The starting design was a nanobody (VHH) directed at the negative regulator GrlR from Pseudomonas.

Target sequence: MKDGLYAVNFKSSSQDFGSGVLSVKNGSVNGGDHGYFYQGQIVKNESKLSGTIQIKQWNRSVPSVFGPIPQFDLPLAGQFEGDNFELQGSIAGQTIKIVGRYLAELV

Starting design: QVQLVESGGGLVQPRGSLRLSCAASGFTVSKFQVSWYRQAPGKEREMVSTIFVDDDTTNYSDSVKGRFTISRDNAKNTVYLHMNSLKPEDTAVYYCNAFDYKRNPWGQGTQVTVSS

Predicted complex (target, then binder):
Amino acid sequence: MKDGLYAVNFKSSSQDFGSGVLSVKNGSVNGGDHGYFYQGQIVKNESKLSGTIQIKQWNRSVPSVFGPIPQFDLPLAGQFEGDNFELQGSIAGQTIKIVGRYLAELV
Amino acid sequence: QVQLVESGGGLVQPRGSLRLSCAASGFTVSKFQVSWYRQAPGKEREMVSTIFVDDDTTNYSDSVKGRFTISRDNAKNTVYLHMNSLKPEDTAVYYCNAFDYKRNPWGQGTQVTVSS
């Protein structure tokens, strides 16, 4: 998982939670979409990824799509291959998949 | 049913060592990725270490790399976190979590306190 900007999409088996942008620098991740921002750490070993992101609602005009909680920690594990990554976790018994695609270098 | 029980926490002096245990019941722990997490007062829960299924690949956060070691004992259905060179900054409640996308249980945790 190289440093850079990534397009990310959040999905479960029952719904598509939308898309956002995530920056990655030395395992530190920060990003957001029109309703939420994300902050956390993702650690890599070869192709394996694990860590936690915190998800917080910043735009109260957007209904909460992760249940009644405006913020929560999401434990994540997965892998990257080439310029793409896939991470998985769960909240409230639902599996959440996060797919990332490399966009650009950080400035 | 599916349960993870953390134990082995306590009060320890700086530069001391401690071993935490994550005992699984209701499932075979070696079939799942297992992570240790910690949460200090007023802070977010953070990943400390992960042991992956299949090849026992391990991940560590930068804050613990070189000091902590995660391991698994399949005969005891238990994952361990061996903590060495402990610092006051390691004070937190420690949790283990198994990555089953439908069963991602959290336990009560075990308190680790490193005196200053």

Residues are numbered sequentially along each chain, not by an antibody scheme. All structures and effects described here were computed, not measured.

The binder lay against strands of the target. Its CDR2 residues T50, F52, T57, T58 and N59 covered target V43, N45, K48 and S50. In the framework, Y37 hydrogen-bonded to the backbone of target G51 and joined W106 against target P75. In CDR3, F99 rested on target P75, L76 and A77, while Y101 and N104 hydrogen-bonded to target Q88 and S90, respectively.

## Mutant 1

F99->N, in CDR3, was predicted to bind better and became the running best. The phenylalanine's packing on target P75, L76 and A77 gave way to a backbone hydrogen bond with target S90. Binder Y101 also gained a backbone bond to S90, and binder Q33 settled against target A77. Removing the ring may have let the loop reseat.

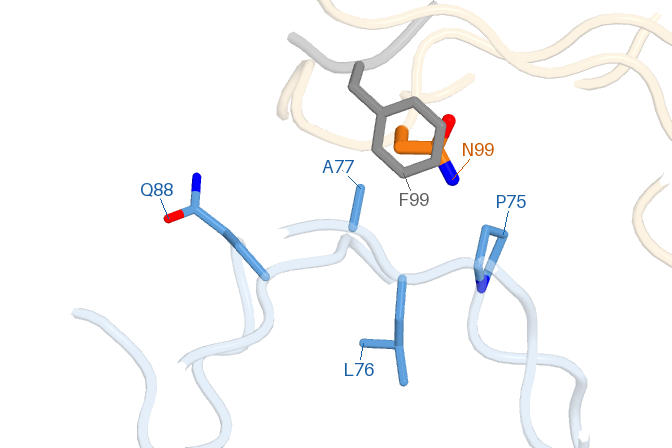
F99->N near target P75, L76, A77 and Q88, with the old side chain gray, the new one orange and target residues blue. These views use one predicted model apiece and draw its polar contacts as dashes; the text goes by what most predictions agree on, which may be fewer bonds.

## Mutant 2

With F52->L/N59->Q, in CDR2, predicted binding was much weaker, and no reliable pose emerged. F52 had lain across target K48, L49 and S50, while N59 had hydrogen-bonded to target S50 and the V43 backbone. Leucine offers less flat surface and glutamine moves the amide outward, so either could have spoiled the fit.

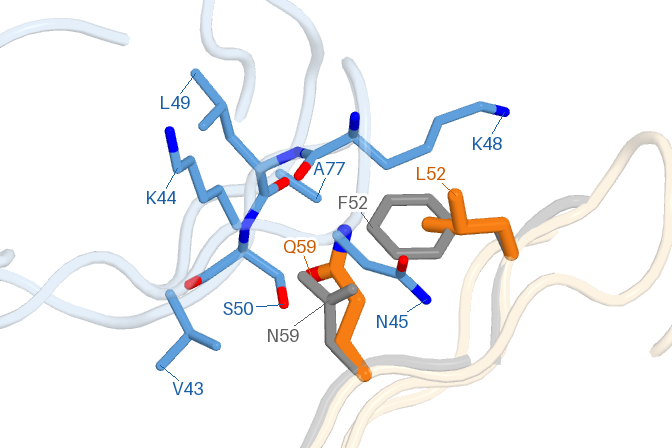
F52->L/N59->Q overlaid on the earlier pose, near target V43, K48, L49 and S50.

## Mutant 3

D100->S, in CDR3, was expected to reduce affinity sharply. The aspartate had only grazed target Q88 and T95, so its contacts did not explain why the model could no longer place the binder with confidence.

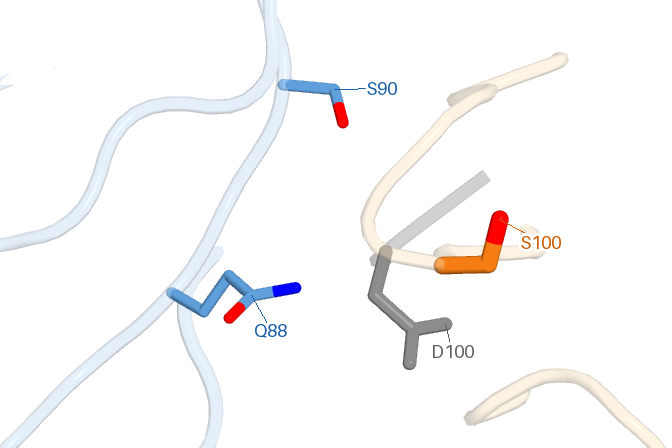
D100->S overlaid on the earlier pose, near target Q88 and S90.

## Mutant 4

N59->Y/Y101->R was far less likely to bind, by the model, and its placement was uncertain. A tyrosine ring probably could not reproduce the short amide's bonds to target V43 and S50. Binder Y101 had bonded to target S90 through its backbone, which arginine retains, but the added positive charge may also have mattered.

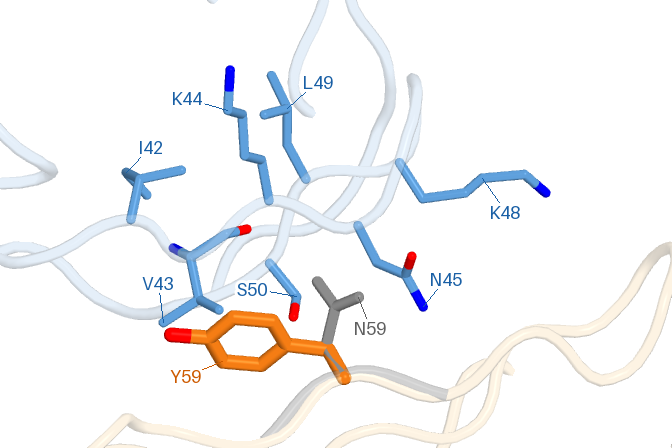
N59->Y overlaid on the earlier pose, near target V43, K44, N45 and S50.

## Mutant 5

For T57->R/T58->N, in CDR2, the model predicted much worse binding and found no dependable pose. T57 had packed against target K48, and the T58 backbone had bonded to target N45. Arginine beside that lysine could have been repelled, although the two mutations were not separated.

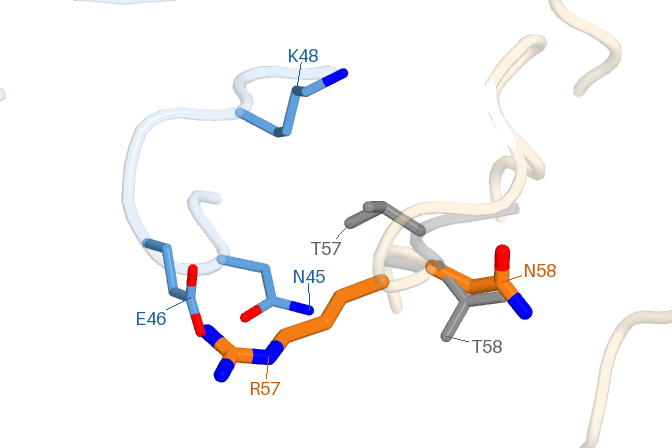
T57->R/T58->N overlaid on the earlier pose, near target N45, E46 and K48.

## Mutant 6

T50->M/T58->L greatly weakened predicted binding, leaving the complex poorly defined. Binder T50 had both packed against and hydrogen-bonded to target S50, and methionine is longer and lacks the hydroxyl. Leucine could in principle have kept the backbone bond from T58 to target N45, so its share of the loss was unclear.

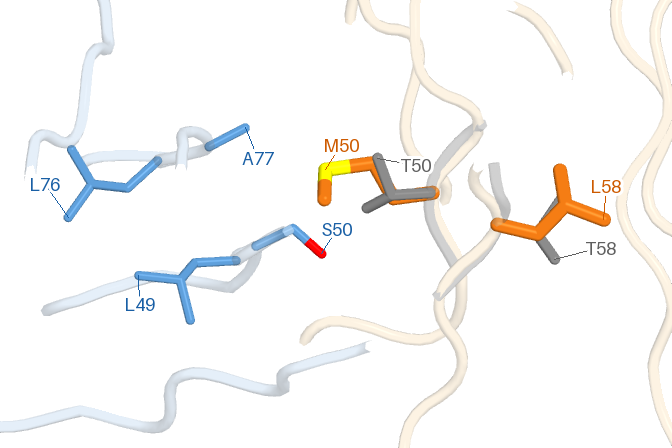
T50->M/T58->L overlaid on the earlier pose, near target L49, S50, L76 and A77.

## Mutant 7

N59->D/D100->L was predicted to bind far worse, with no trustworthy pose. Aspartate matches asparagine in size, but its side chain cannot donate a hydrogen bond, which the target V43 backbone may have required. The loss of D100, in marginal contact with target Q88 and T95, could also have contributed.

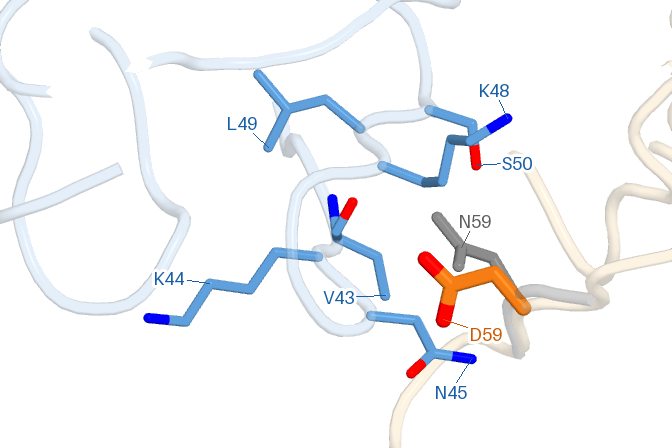
N59->D overlaid on the earlier pose, near target V43, K44, N45 and S50.

## Mutant 8

Expected affinity fell steeply with N104->L, in CDR3, and the binder's position became uncertain. In the running best, N104 only brushed target S90. A polar residue may suit the space beside that serine, but so faint a contact hardly explained the result.

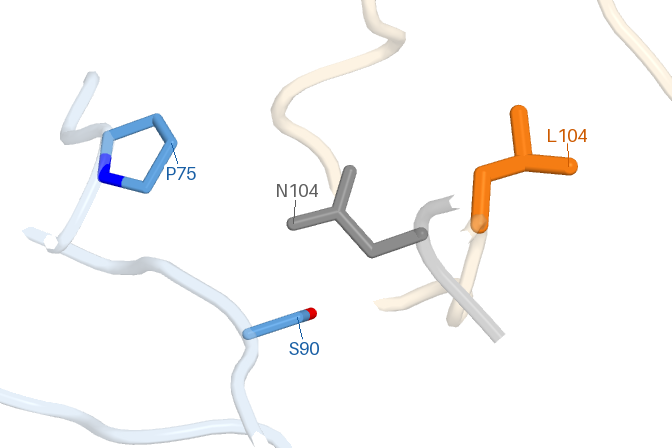
N104->L near target P75 and S90.

## Mutant 9

V53->A/N99->I was predicted to bind much better, and both mutations were carried forward. I99 exchanged the asparagine's backbone bond to target S90 for packing on target P75, L76 and A77, while the backbone of binder K102 gained a bond to S90.

A compact, branched hydrophobe plausibly covered this nonpolar patch without the bulk of the original phenylalanine. Position 53, in CDR2, had no persistent target contact before or after, but an indirect benefit from alanine could not be excluded.

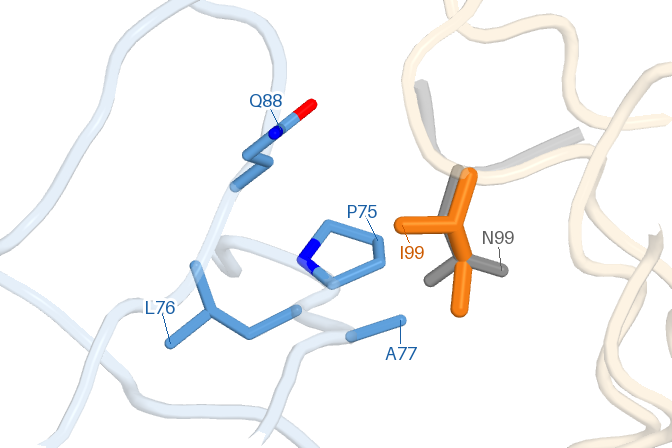
N99->I near target P75, L76, A77 and Q88.

## Mutant 10

F52->E made binding far less likely, by the model, and yielded no credible pose. The ring had packed along target K48, L49 and S50. Glutamate might have paired with the lysine, but the result suggested that this stretch favored a broad nonpolar surface over an extra charge.

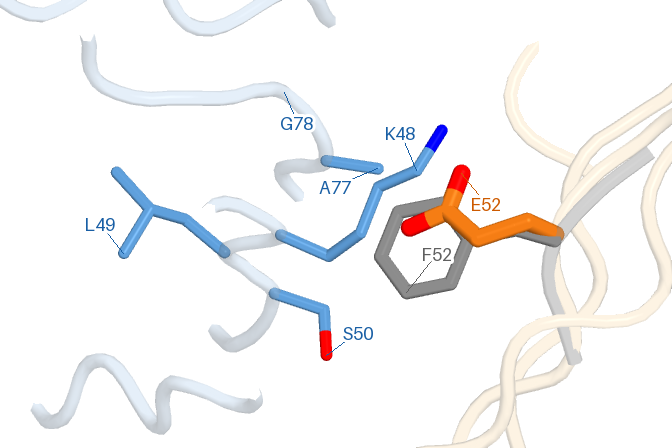
F52->E overlaid on the earlier pose, near target K48, L49, S50 and A77.

## Mutant 11

Predicted binding was much weaker for T50->I/I99->F, which the model could not dock reliably. Isoleucine kept the branching of T50 but lacked a hydroxyl for target S50. Phenylalanine returned a large ring to the site facing target P75, L76 and A77. Either mutation could have been responsible.

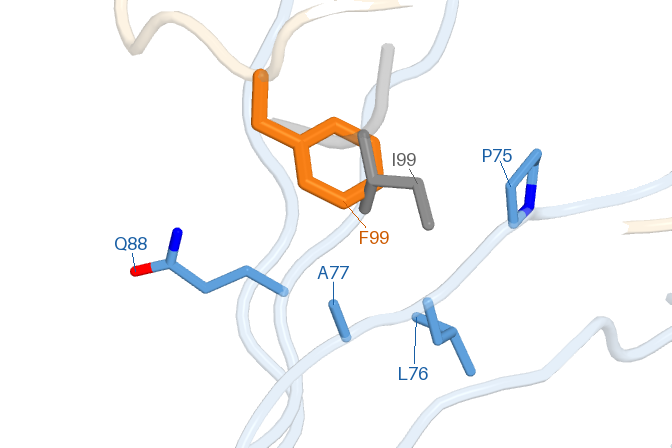
I99->F near target P75, L76, A77 and Q88.

## Mutant 12

D55->Y/T57->A, in CDR2, was expected to reduce affinity greatly, and no convincing pose remained. Both residues had engaged target K48, D55 through a salt bridge and T57 through packing. Removing the charge and trimming the threonine probably left that lysine poorly held.

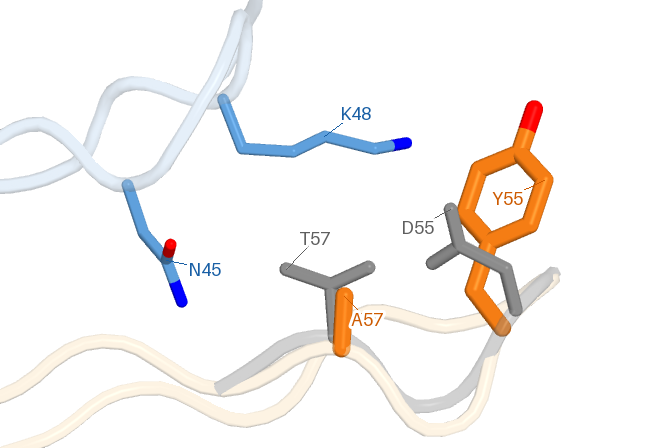
D55->Y/T57->A overlaid on the earlier pose, near target N45 and K48.

## Mutant 13

The model rated F52->Y/N104->I as binding far worse and gave no secure placement. Tyrosine added only a hydroxyl to the ring lying on target K48, L49 and S50, though there may have been no room for it. Isoleucine replaced a polar residue packed against target S90, echoing the leucine of mutant 8, so the ring change was not necessarily at fault.

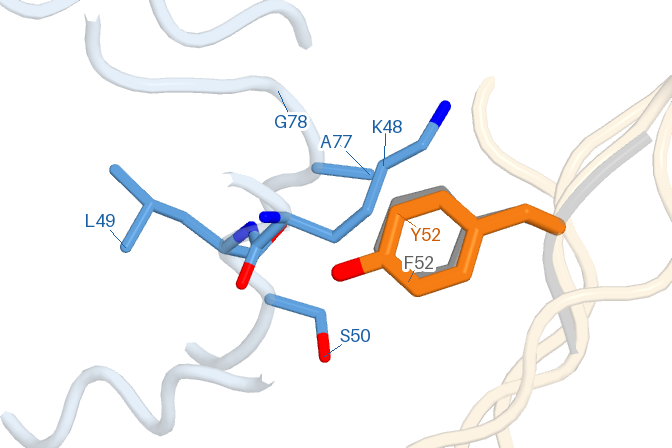
F52->Y overlaid on the earlier pose, near target K48, L49, S50 and A77.

## Mutant 14

Q33->F/I99->F was predicted to bind much worse. F33, in CDR1, still touched target A77, as the glutamine had. F99, however, left target P75, L76 and A77 for Q88 and G89, and the backbone bond from binder K102 to target S90 disappeared. The two rings may have competed for space near A77, displacing CDR3.

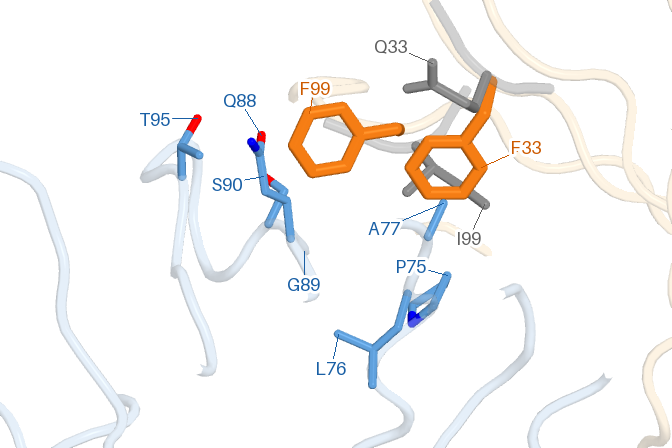
Q33->F/I99->F near target P75, L76, A77, Q88, G89 and S90.

## Mutant 15

With N59->S/D100->S, expected affinity dropped heavily and the pose was unresolved. Serine at position 59 was probably too short to bridge target V43 and S50. Binder D100, by then packed against target Q88, was lost too, so neither mutation could be singled out.

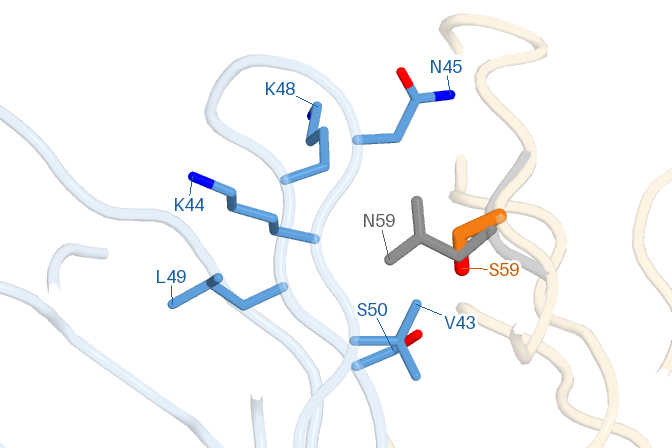
N59->S overlaid on the earlier pose, near target V43, K44, N45 and S50.

## Mutant 16

D55->L/D100->Y left the binder far less likely to bind, by the model, with no well-supported pose. Leucine could not keep the salt bridge to target K48, and tyrosine put a bulky ring where D100 had met target Q88. As in mutant 12, the missing salt bridge was a plausible but unisolated cause.

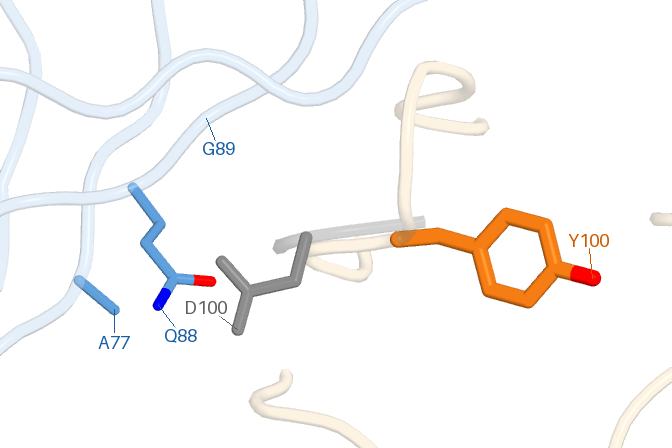
D100->Y overlaid on the earlier pose, near target A77, Q88 and G89.

## Mutant 17

D100->S/Y101->E was expected to enhance affinity, and both mutations were kept. S100 traded packing on target Q88 for light contact with Q88, G89, S90 and T95. E101 preserved the backbone bond to target S90, while that of binder K102 was lost.

These contacts did not readily explain the gain. D100->S had fared much worse in mutants 3 and 15, so its effect apparently depended on the surrounding sequence. Here glutamate may have compensated by keeping a negative charge in the loop.

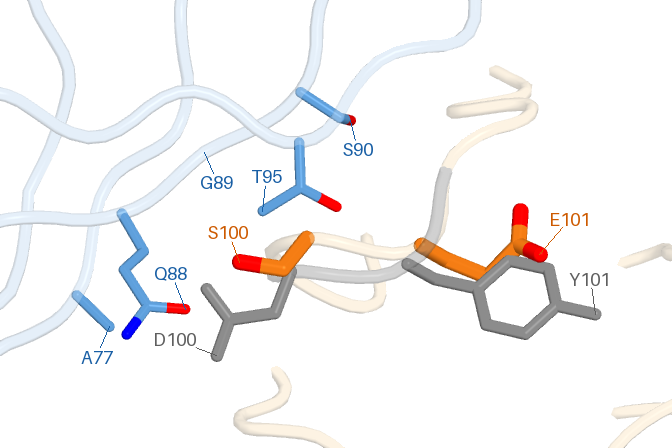
D100->S/Y101->E near target A77, Q88, G89, S90 and T95.

## What the predictions favored

Mutant 17, carrying V53->A/F99->I/D100->S/Y101->E relative to the start, was the best design overall. Its interface was modelled with confidence, and its predicted binding was much stronger than that of the starting design.

Final design: QVQLVESGGGLVQPRGSLRLSCAASGFTVSKFQVSWYRQAPGKEREMVSTIFADDDTTNYSDSVKGRFTISRDNAKNTVYLHMNSLKPEDTAVYYCNAISEKRNPWGQGTQVTVSS

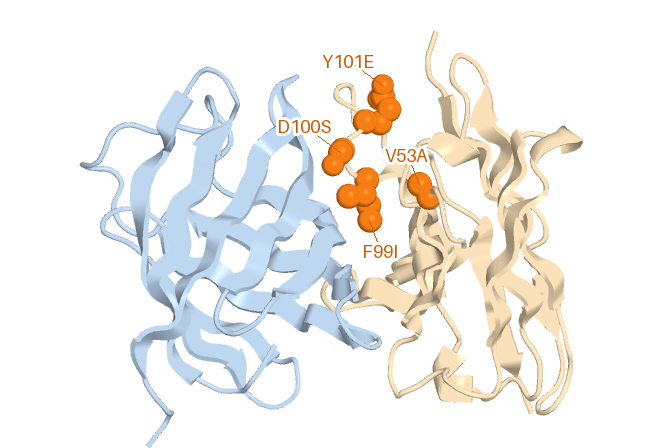
The whole final complex, with the target pale blue, the binder pale orange and side chains that differ from the start as orange spheres.

The predictions favored keeping the contacting residues of CDR2: a hydroxyl at T50 and a short amide at N59 for target S50 and V43, a phenyl ring at F52 along target K48 to S50, and the acidic D55 with T57 beside target K48. Every mutant that altered these fared much worse, although only F52 was changed alone.

The nonpolar patch of target P75, L76 and A77 appeared best served by a compact hydrophobe, I99, with binder Y37 and W106 also on P75 and Q33 on A77. Framework E44 and R45 formed salt bridges with target K56 and D73, but were never varied. Near target S90, the model favored backbone hydrogen bonding from CDR3, a polar N104, and possibly an acidic residue at position 100 or 101.

The changes to avoid, by these predictions, were a charge in place of F52, a hydrophobe at position 104 and, less certainly, large rings at positions 33 and 99 together or the loss of the polar groups facing target K48 and S50.